Student: The target is a DUF4158 domain-containing protein from Actinomycetes, possibly just one domain of it: MARTIDEDELIEHWSLAGAELTLLAGKRGPTKLACALLLKFHQRHGQFPRGRTDLPDDAVEFVAKVVKVPAADLALYSWEGRTFE

The starting binder is an antibody Fv, numbered sequentially along each chain: VH: DVQLQESGPSLVKPSQTLSLTCSVTGDSGSSYGISWIRKFPGNRLEYMGYVLFMIFTFYNPSLKSRISITRDTSKNQYYLDLNSVTTEDTATYYCANLNNYYWGQGTLVTVSA VL: DIVLTQSPATLSVTPGNSVSLSCRASQSVSHFLHWYQQKSHESPRLLIKFAKILHSGIPSRFSGSGSGTDFTLSINSVETEDFGMYFCQQDIQVPLTFGGGTKLEIK

Structure prediction before any mutation:
Amino acid sequence: MARTIDEDELIEHWSLAGAELTLLAGKRGPTKLACALLLKFHQRHGQFPRGRTDLPDDAVEFVAKVVKVPAADLALYSWEGRTFE
Amino acid sequence: DVQLQESGPSLVKPSQTLSLTCSVTGDSGSSYGISWIRKFPGNRLEYMGYVLFMIFTFYNPSLKSRISITRDTSKNQYYLDLNSVTTEDTATYYCANLNNYYWGQGTLVTVSA
Amino acid sequence: DIVLTQSPATLSVTPGNSVSLSCRASQSVSHFLHWYQQKSHESPRLLIKFAKILHSGIPSRFSGSGSGTDFTLSINSVETEDFGMYFCQQDIQVPLTFGGGTKLEIK
């Protein structure tokens, strides 16, 4: 069952500040979107997501607009064997 | 819940290096990153810089040739070094996680001959 | 650098009355504007994040409004514990900057 995240929750937990955008500046496409989502998820939960299902669809759409990468491109990102460092 | 604690000398002589430590407790130590902020006499706050994930640093251009911010992964500690201090560097120094809004208690450092 | 200008510098109020504090940015900060309270000999305490979102544990008499360049912190029915310094802070870009503060004091 999917839930819609309200706007204040999206702003509070999924907004990318200038320091975070600077960190992402060298990344493109699926990698940029995935790294942004991993960053904000880790900020909120203190750990990285176990996989795509930990990332709410509304959050993916919100962050996709901020980094200017189509949300569908996330499907191209490989979650296996990768750590955020 | 995360706790931040600044430590270091309260008095430093001009031309020396000011060195402070920020100790982080109460979380797994996988904190997003640590910023250093100072408050001058007269209540002006200045953002000094940050270190994110040990790798990504930013230093305020007003301080750039004098400041270094580093982390010791084995101790969950962050360090501020400010070189060549003058009396204008007298301030209360804070470490903070500005993404989760945790601040240390602050430590007053006086620069005086 | 983005300059945040707070007004007034000092605001005297009788407990029970309501007040508004202003923060103006030299360029748009969108919703990346946060409000802190700092009492003497204490570290800053976050009140409002992202212009309008009340931080957990902060009394509902505090509220925030605005976006872009003009922001307001409102306190309904000021209590004696509310006296102290108030700062706005932006993080839309580095370096992060703070306003000069508004001192809220008893009239």

How does it sit?

Tutor: The structures and outcomes here are all computed, and none is measured. VL lies along the target's Asp8 to Ala19, a stretch running from helix through loop into helix. VH covers the target's Ala19, Glu20, Leu23, Leu39 and Gln43.

Student: The first round is VL V94S. Would the complex be more or less stable?

Tutor: Less stable, by prediction. Val94 in CDR-L3 rests against the target's Ala19, and with serine the binder has no reliable placement. That small nonpolar contact may matter.

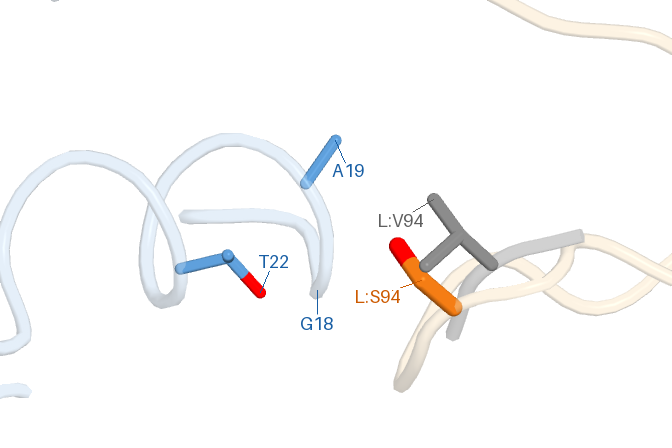
VL V94S near target Gly18, Ala19 and Thr22, with the old side chain gray, the new one orange and the target blue, as in every close-up. Only one of the repeated predictions is pictured each time, with dashes for its possible hydrogen bonds; the description keeps to bonds found in a majority of the models.

Student: Which way would VH Y32W move binding?

Tutor: It is predicted to stay put. Tyr32 in CDR-H1 hydrogen-bonds to the target's Glu20 and touches Leu39 and Gln43. Tryptophan keeps only Leu39, so the other contacts look dispensable. We keep tyrosine.

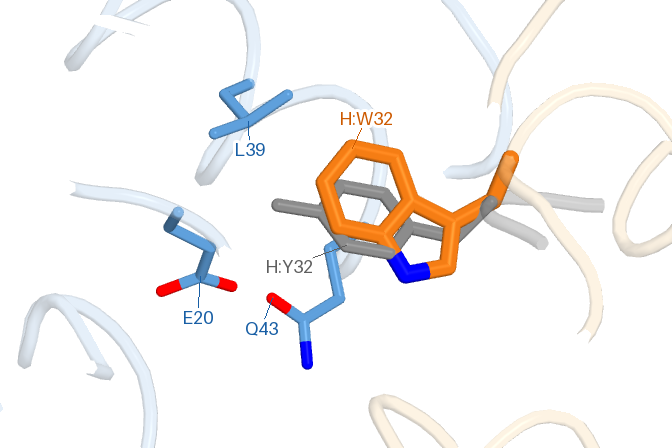
VH Y32W with target Glu20, Leu39 and Gln43.

Student: Would VL H31Y make the binder better?

Tutor: Probably, yes, the predictions say. Like histidine, tyrosine at this CDR-L1 position touches the target's Ile11 and hydrogen-bonds to Ser15. It also lies against Ser15, so the larger ring may fit more snugly. This becomes the working design.

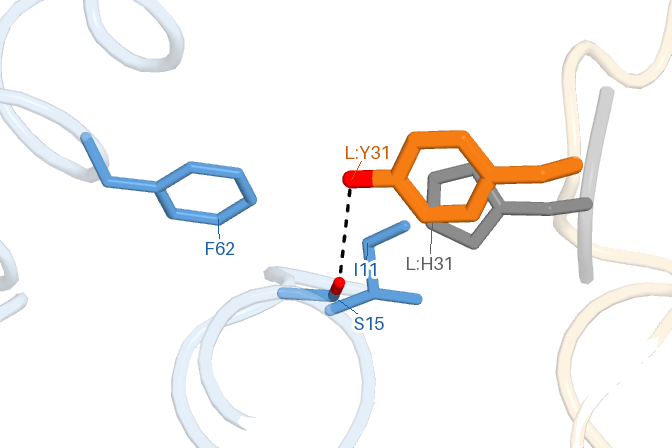
VL H31Y with target Ile11, Ser15 and Phe62.

Student: Does VL K49R+K52M+D91V+I92H reduce affinity?

Tutor: Yes, predicted affinity falls sharply, and no dependable complex emerges. Lys49 and Lys52 had salt bridges to the target's Glu12 and Asp8, while Asp91 and Ile92 bonded backbone to backbone with its Gly18. Methionine cannot form a salt bridge, but the blame could lie with any of the four.

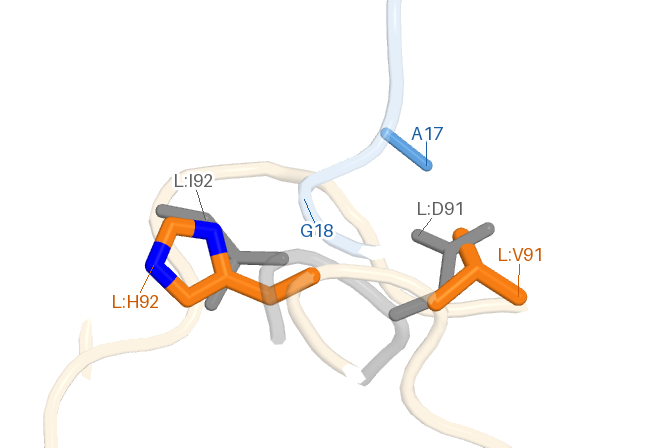
VL D91V+I92H with target Ala17 and Gly18.

Student: Is VH Y32N an upgrade?

Tutor: No, it's a sideways move in predicted binding. In the working design, Tyr32 contacts only the target's Gln43. Asparagine just grazes it, while VH Ser31 settles against the target's His42, perhaps compensating. Tyrosine stays.

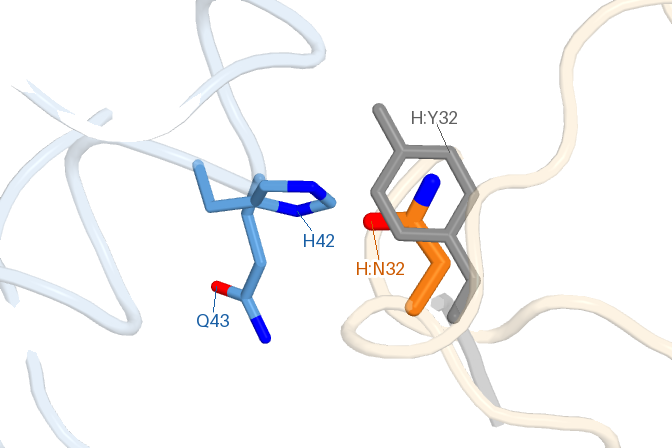
VH Y32N with target His42 and Gln43.

Student: Up, down or flat for VL F32Y+I53V+Q93Y+V94I?

Tutor: Far down, as modelled, with no trustworthy placement. Phe32 had covered the target's Ser15 to Ala17, and Ile53 its Asp8, Ile11 and Glu12. Gln93 skimmed Gly18, and Val94 met Ala19. Reshaping several close fits may be too much, though no single edit is isolated.

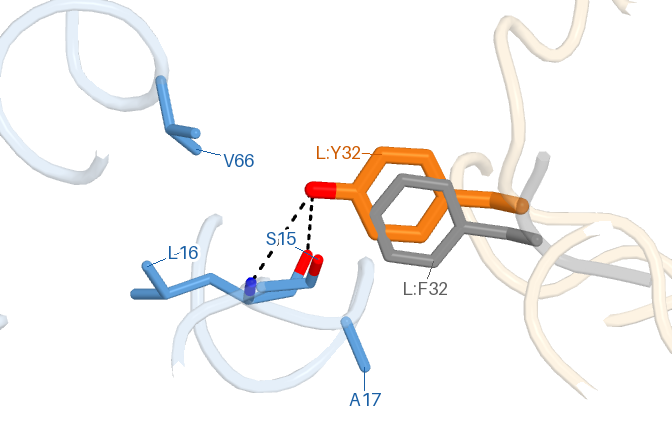
VL F32Y with target Ser15, Leu16, Ala17 and Val66.

Student: Would VH S31H+Y32Q with VL F32Y+K49H make the complex more or less stable?

Tutor: About equally stable, by prediction, so none is kept. VH His31 touches the target's His42 without serine's hydrogen bond, and VH Gln32 only brushes His42 and Gln43. VL Tyr32 keeps its contacts and adds a bond to the target's Leu16 backbone, which suggests F32Y alone doesn't explain the previous drop. VL His49 hydrogen-bonds to Glu12 in place of the salt bridge.

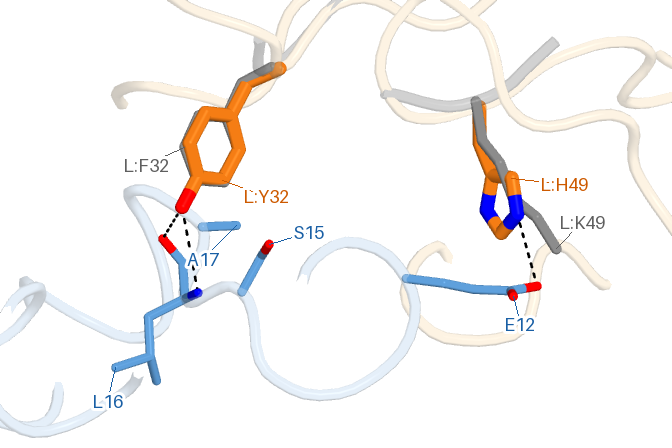
VL F32Y+K49H with target Glu12, Ser15, Leu16 and Ala17.

Student: In what direction would VL D91N move binding?

Tutor: Neither way, as computed. Asparagine loses contact with the target's Ala17, and VH Tyr32 leaves Gln43, but the backbone bond to Gly18 survives. The charge seems unnecessary, though we keep aspartate.

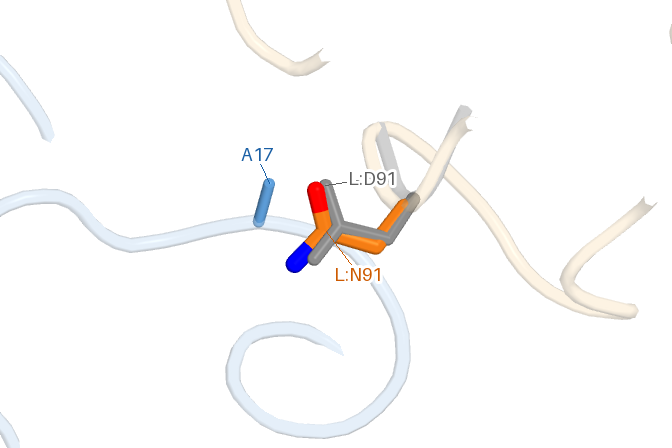
VL D91N with target Ala17.

Student: Would VL K49D make the binder better?

Tutor: Probably not; it looks far worse, and no convincing complex is predicted. This framework lysine pairs with the target's Glu12, so aspartate would put two negative charges together. Since histidine was tolerated alongside other edits, repulsion is a likelier cause than the lost salt bridge alone.

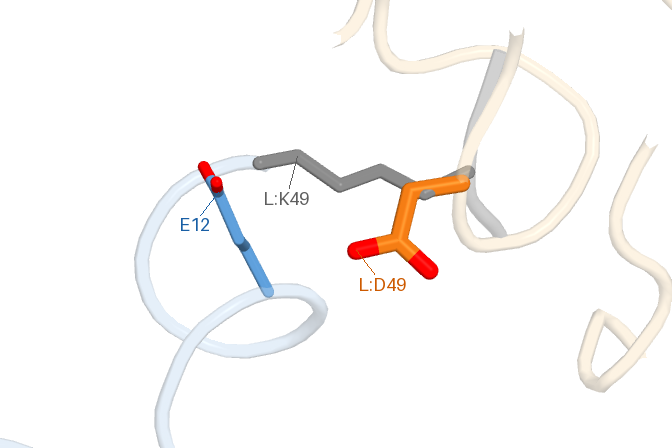
VL K49D with target Glu12.

Student: Does VH S31I+L52V with VL I53L+I92L reduce affinity?

Tutor: No, predicted affinity seems steady. VH Ile31 gives up the bond to the target's His42, but the conservative swaps preserve their contacts: VH Val52 with Leu23, VL Leu53 with Asp8, Ile11 and Glu12, and VL Leu92 with the Gly18 backbone. The working design stands.

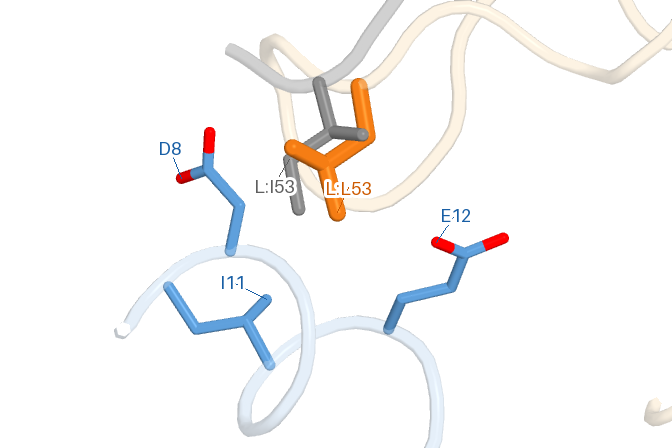
VL I53L with target Asp8, Ile11 and Glu12.

Student: Is VH L52F an upgrade?

Tutor: No, the predictions make it a sideways move, and it isn't kept. The ring in CDR-H2 reaches beyond the target's Leu23 to Leu39 and Phe84, while VH Tyr32 loses Gln43. Touching more nonpolar surface doesn't guarantee a gain.

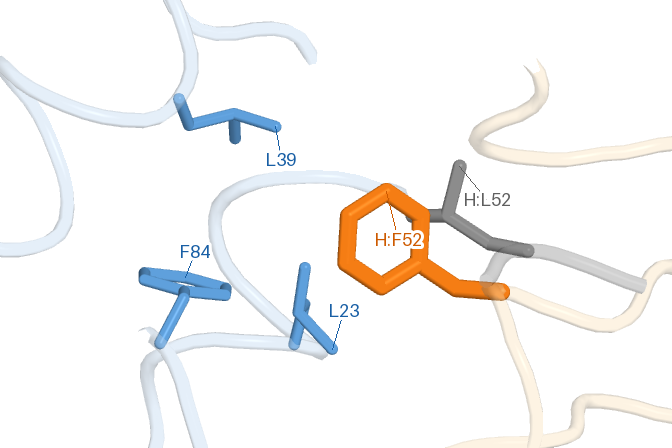
VH L52F with target Leu23, Leu39 and Phe84.

Student: Up, down or flat for VH Y32N with VL L96V?

Tutor: Up, as modelled, and both join the working design. As before, VH Asn32 grazes the target's Gln43 and VH Ser31 gains His42. Y32N alone was flat, which points to L96V or the pairing. Neither leucine nor valine at VL 96 steadily touches the target, so the contacts don't explain the gain.

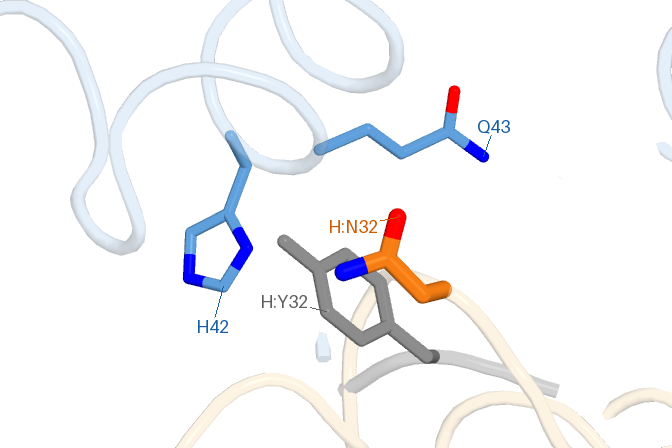
VH Y32N with target His42 and Gln43.

Student: What would VH S31N+Y50W+F53V with VL F50Y do to the complex's stability?

Tutor: It is predicted to be about equally stable, so we keep none. VH Asn31 holds the target's His42 but loses a backbone bond to Gln43. VH Trp50 touches Ala19 without tyrosine's hydrogen bond, and VH Val53 lets go of Leu39 and Phe84. VL Tyr50 still covers Ile11, Glu12 and Ser15. The VH side seems forgiving.

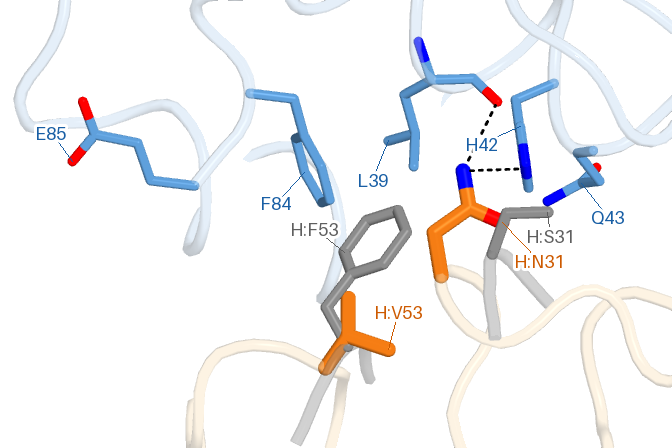
VH S31N+F53V with target Leu39, His42, Gln43, Phe84 and Glu85.

Student: Which way would VH G29K+Y50L+L52F+M54N move binding?

Tutor: Upward, by prediction, and all four enter the working design. Lys29, where glycine had no steady contact, bonds to the target's Arg44 backbone and lies against Gly46. Leu50 loses tyrosine's bond to Ala19 and scarcely reaches it, while Phe52 covers Ala19 as well as Leu23. Position 54 stays clear of the target.

Elsewhere in VH, Phe56 gains the target's Thr22, Asn99 and Asn100 engage Gln43, and Ser31 releases His42. The smaller Leu50 may make room for Phe52, but the credit belongs to the set.

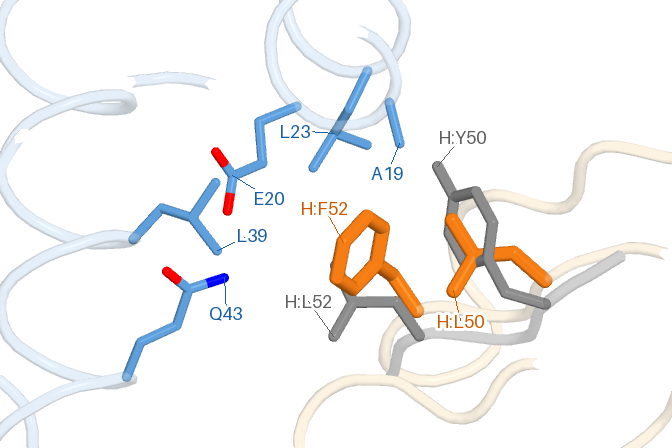
VH Y50L+L52F with target Ala19, Glu20, Leu23, Leu39 and Gln43.

Student: Would VL Q93D make the binder better?

Tutor: Probably not; predicted binding looks unchanged. Both side chains only skim the target's Gly18, so the new charge presumably has little to act on. Glutamine stays.

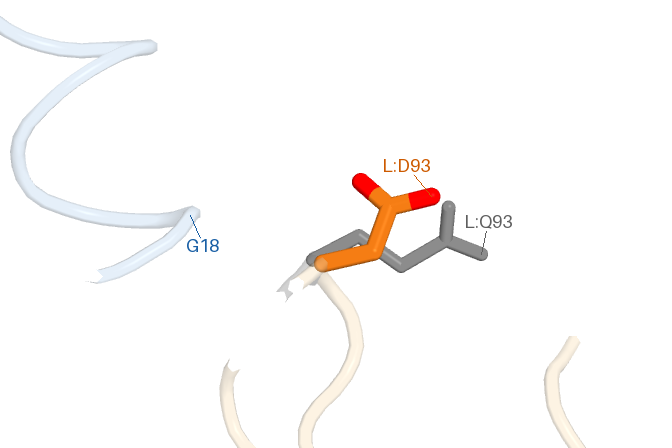
VL Q93D with target Gly18.

Student: Does VL I92F reduce affinity?

Tutor: No, computed affinity seems steady. This position bonds to the target's Gly18 through its backbone, which phenylalanine does equally well. We keep isoleucine.

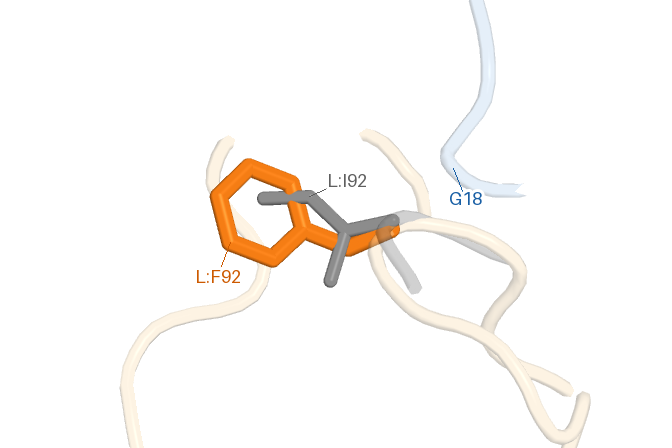
VL I92F with target Gly18.

Student: Is VL Q93D+V94S an upgrade?

Tutor: No, it's a predicted downgrade. Asp93 still skims the target's Gly18, but Ser94 only brushes Gly18 and Ala19, where valine sat firmly against Ala19. Q93D alone was neutral and V94S hurt earlier, so serine is the likely cause.

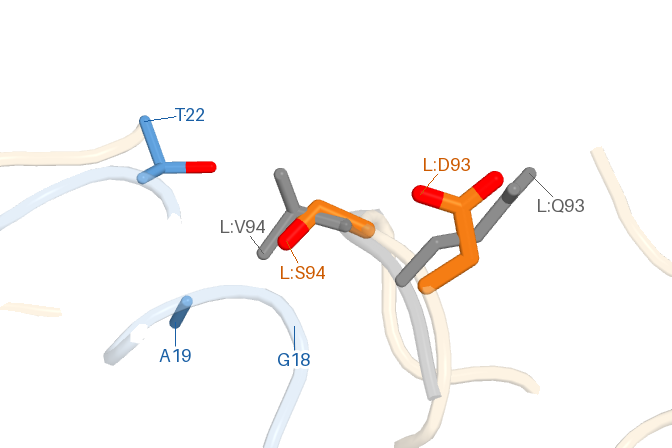
VL Q93D+V94S with target Gly18, Ala19 and Thr22.

Student: Which design is best overall?

Tutor: The one with VH G29K+Y32N+Y50L+L52F+M54N and VL H31Y+L96V. It is predicted to bind far better than the start, with a confidently modelled interface: VH: DVQLQESGPSLVKPSQTLSLTCSVTGDSKSSNGISWIRKFPGNRLEYMGLVFFNIFTFYNPSLKSRISITRDTSKNQYYLDLNSVTTEDTATYYCANLNNYYWGQGTLVTVSA VL: DIVLTQSPATLSVTPGNSVSLSCRASQSVSYFLHWYQQKSHESPRLLIKFAKILHSGIPSRFSGSGSGTDFTLSINSVETEDFGMYFCQQDIQVPVTFGGGTKLEIK

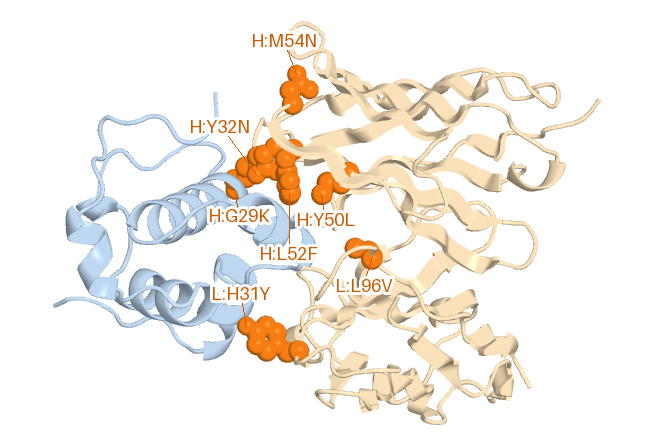
The final complex, with the target pale blue, the binder pale orange and the side chains that differ from the start as orange spheres.

Student: So what does this target want from a binder?

Tutor: The predictions favor a close VL fit along the target's Asp8 to Ala19. That means tyrosine at VL 31 against Ile11 and Ser15, and valine at 94 against Ala19. The best design also keeps aromatic rings at VL 32 and 50, an aliphatic side chain at 53, and lysines at 49 and 52 facing Glu12 and Asp8. VL 91 and 92 hold Gly18 by backbone bonds and accept some variety.

VH looks more tolerant. Its favored arrangement has phenylalanines at 52 and 56 over the target's Leu23, asparagines at 99 and 100 on Gln43, and Lys29 reaching the Arg44 backbone, though none is shown to help by itself. The predictions argue against a negative charge at VL 49, serine at VL 94, and changing many VL contact residues at once.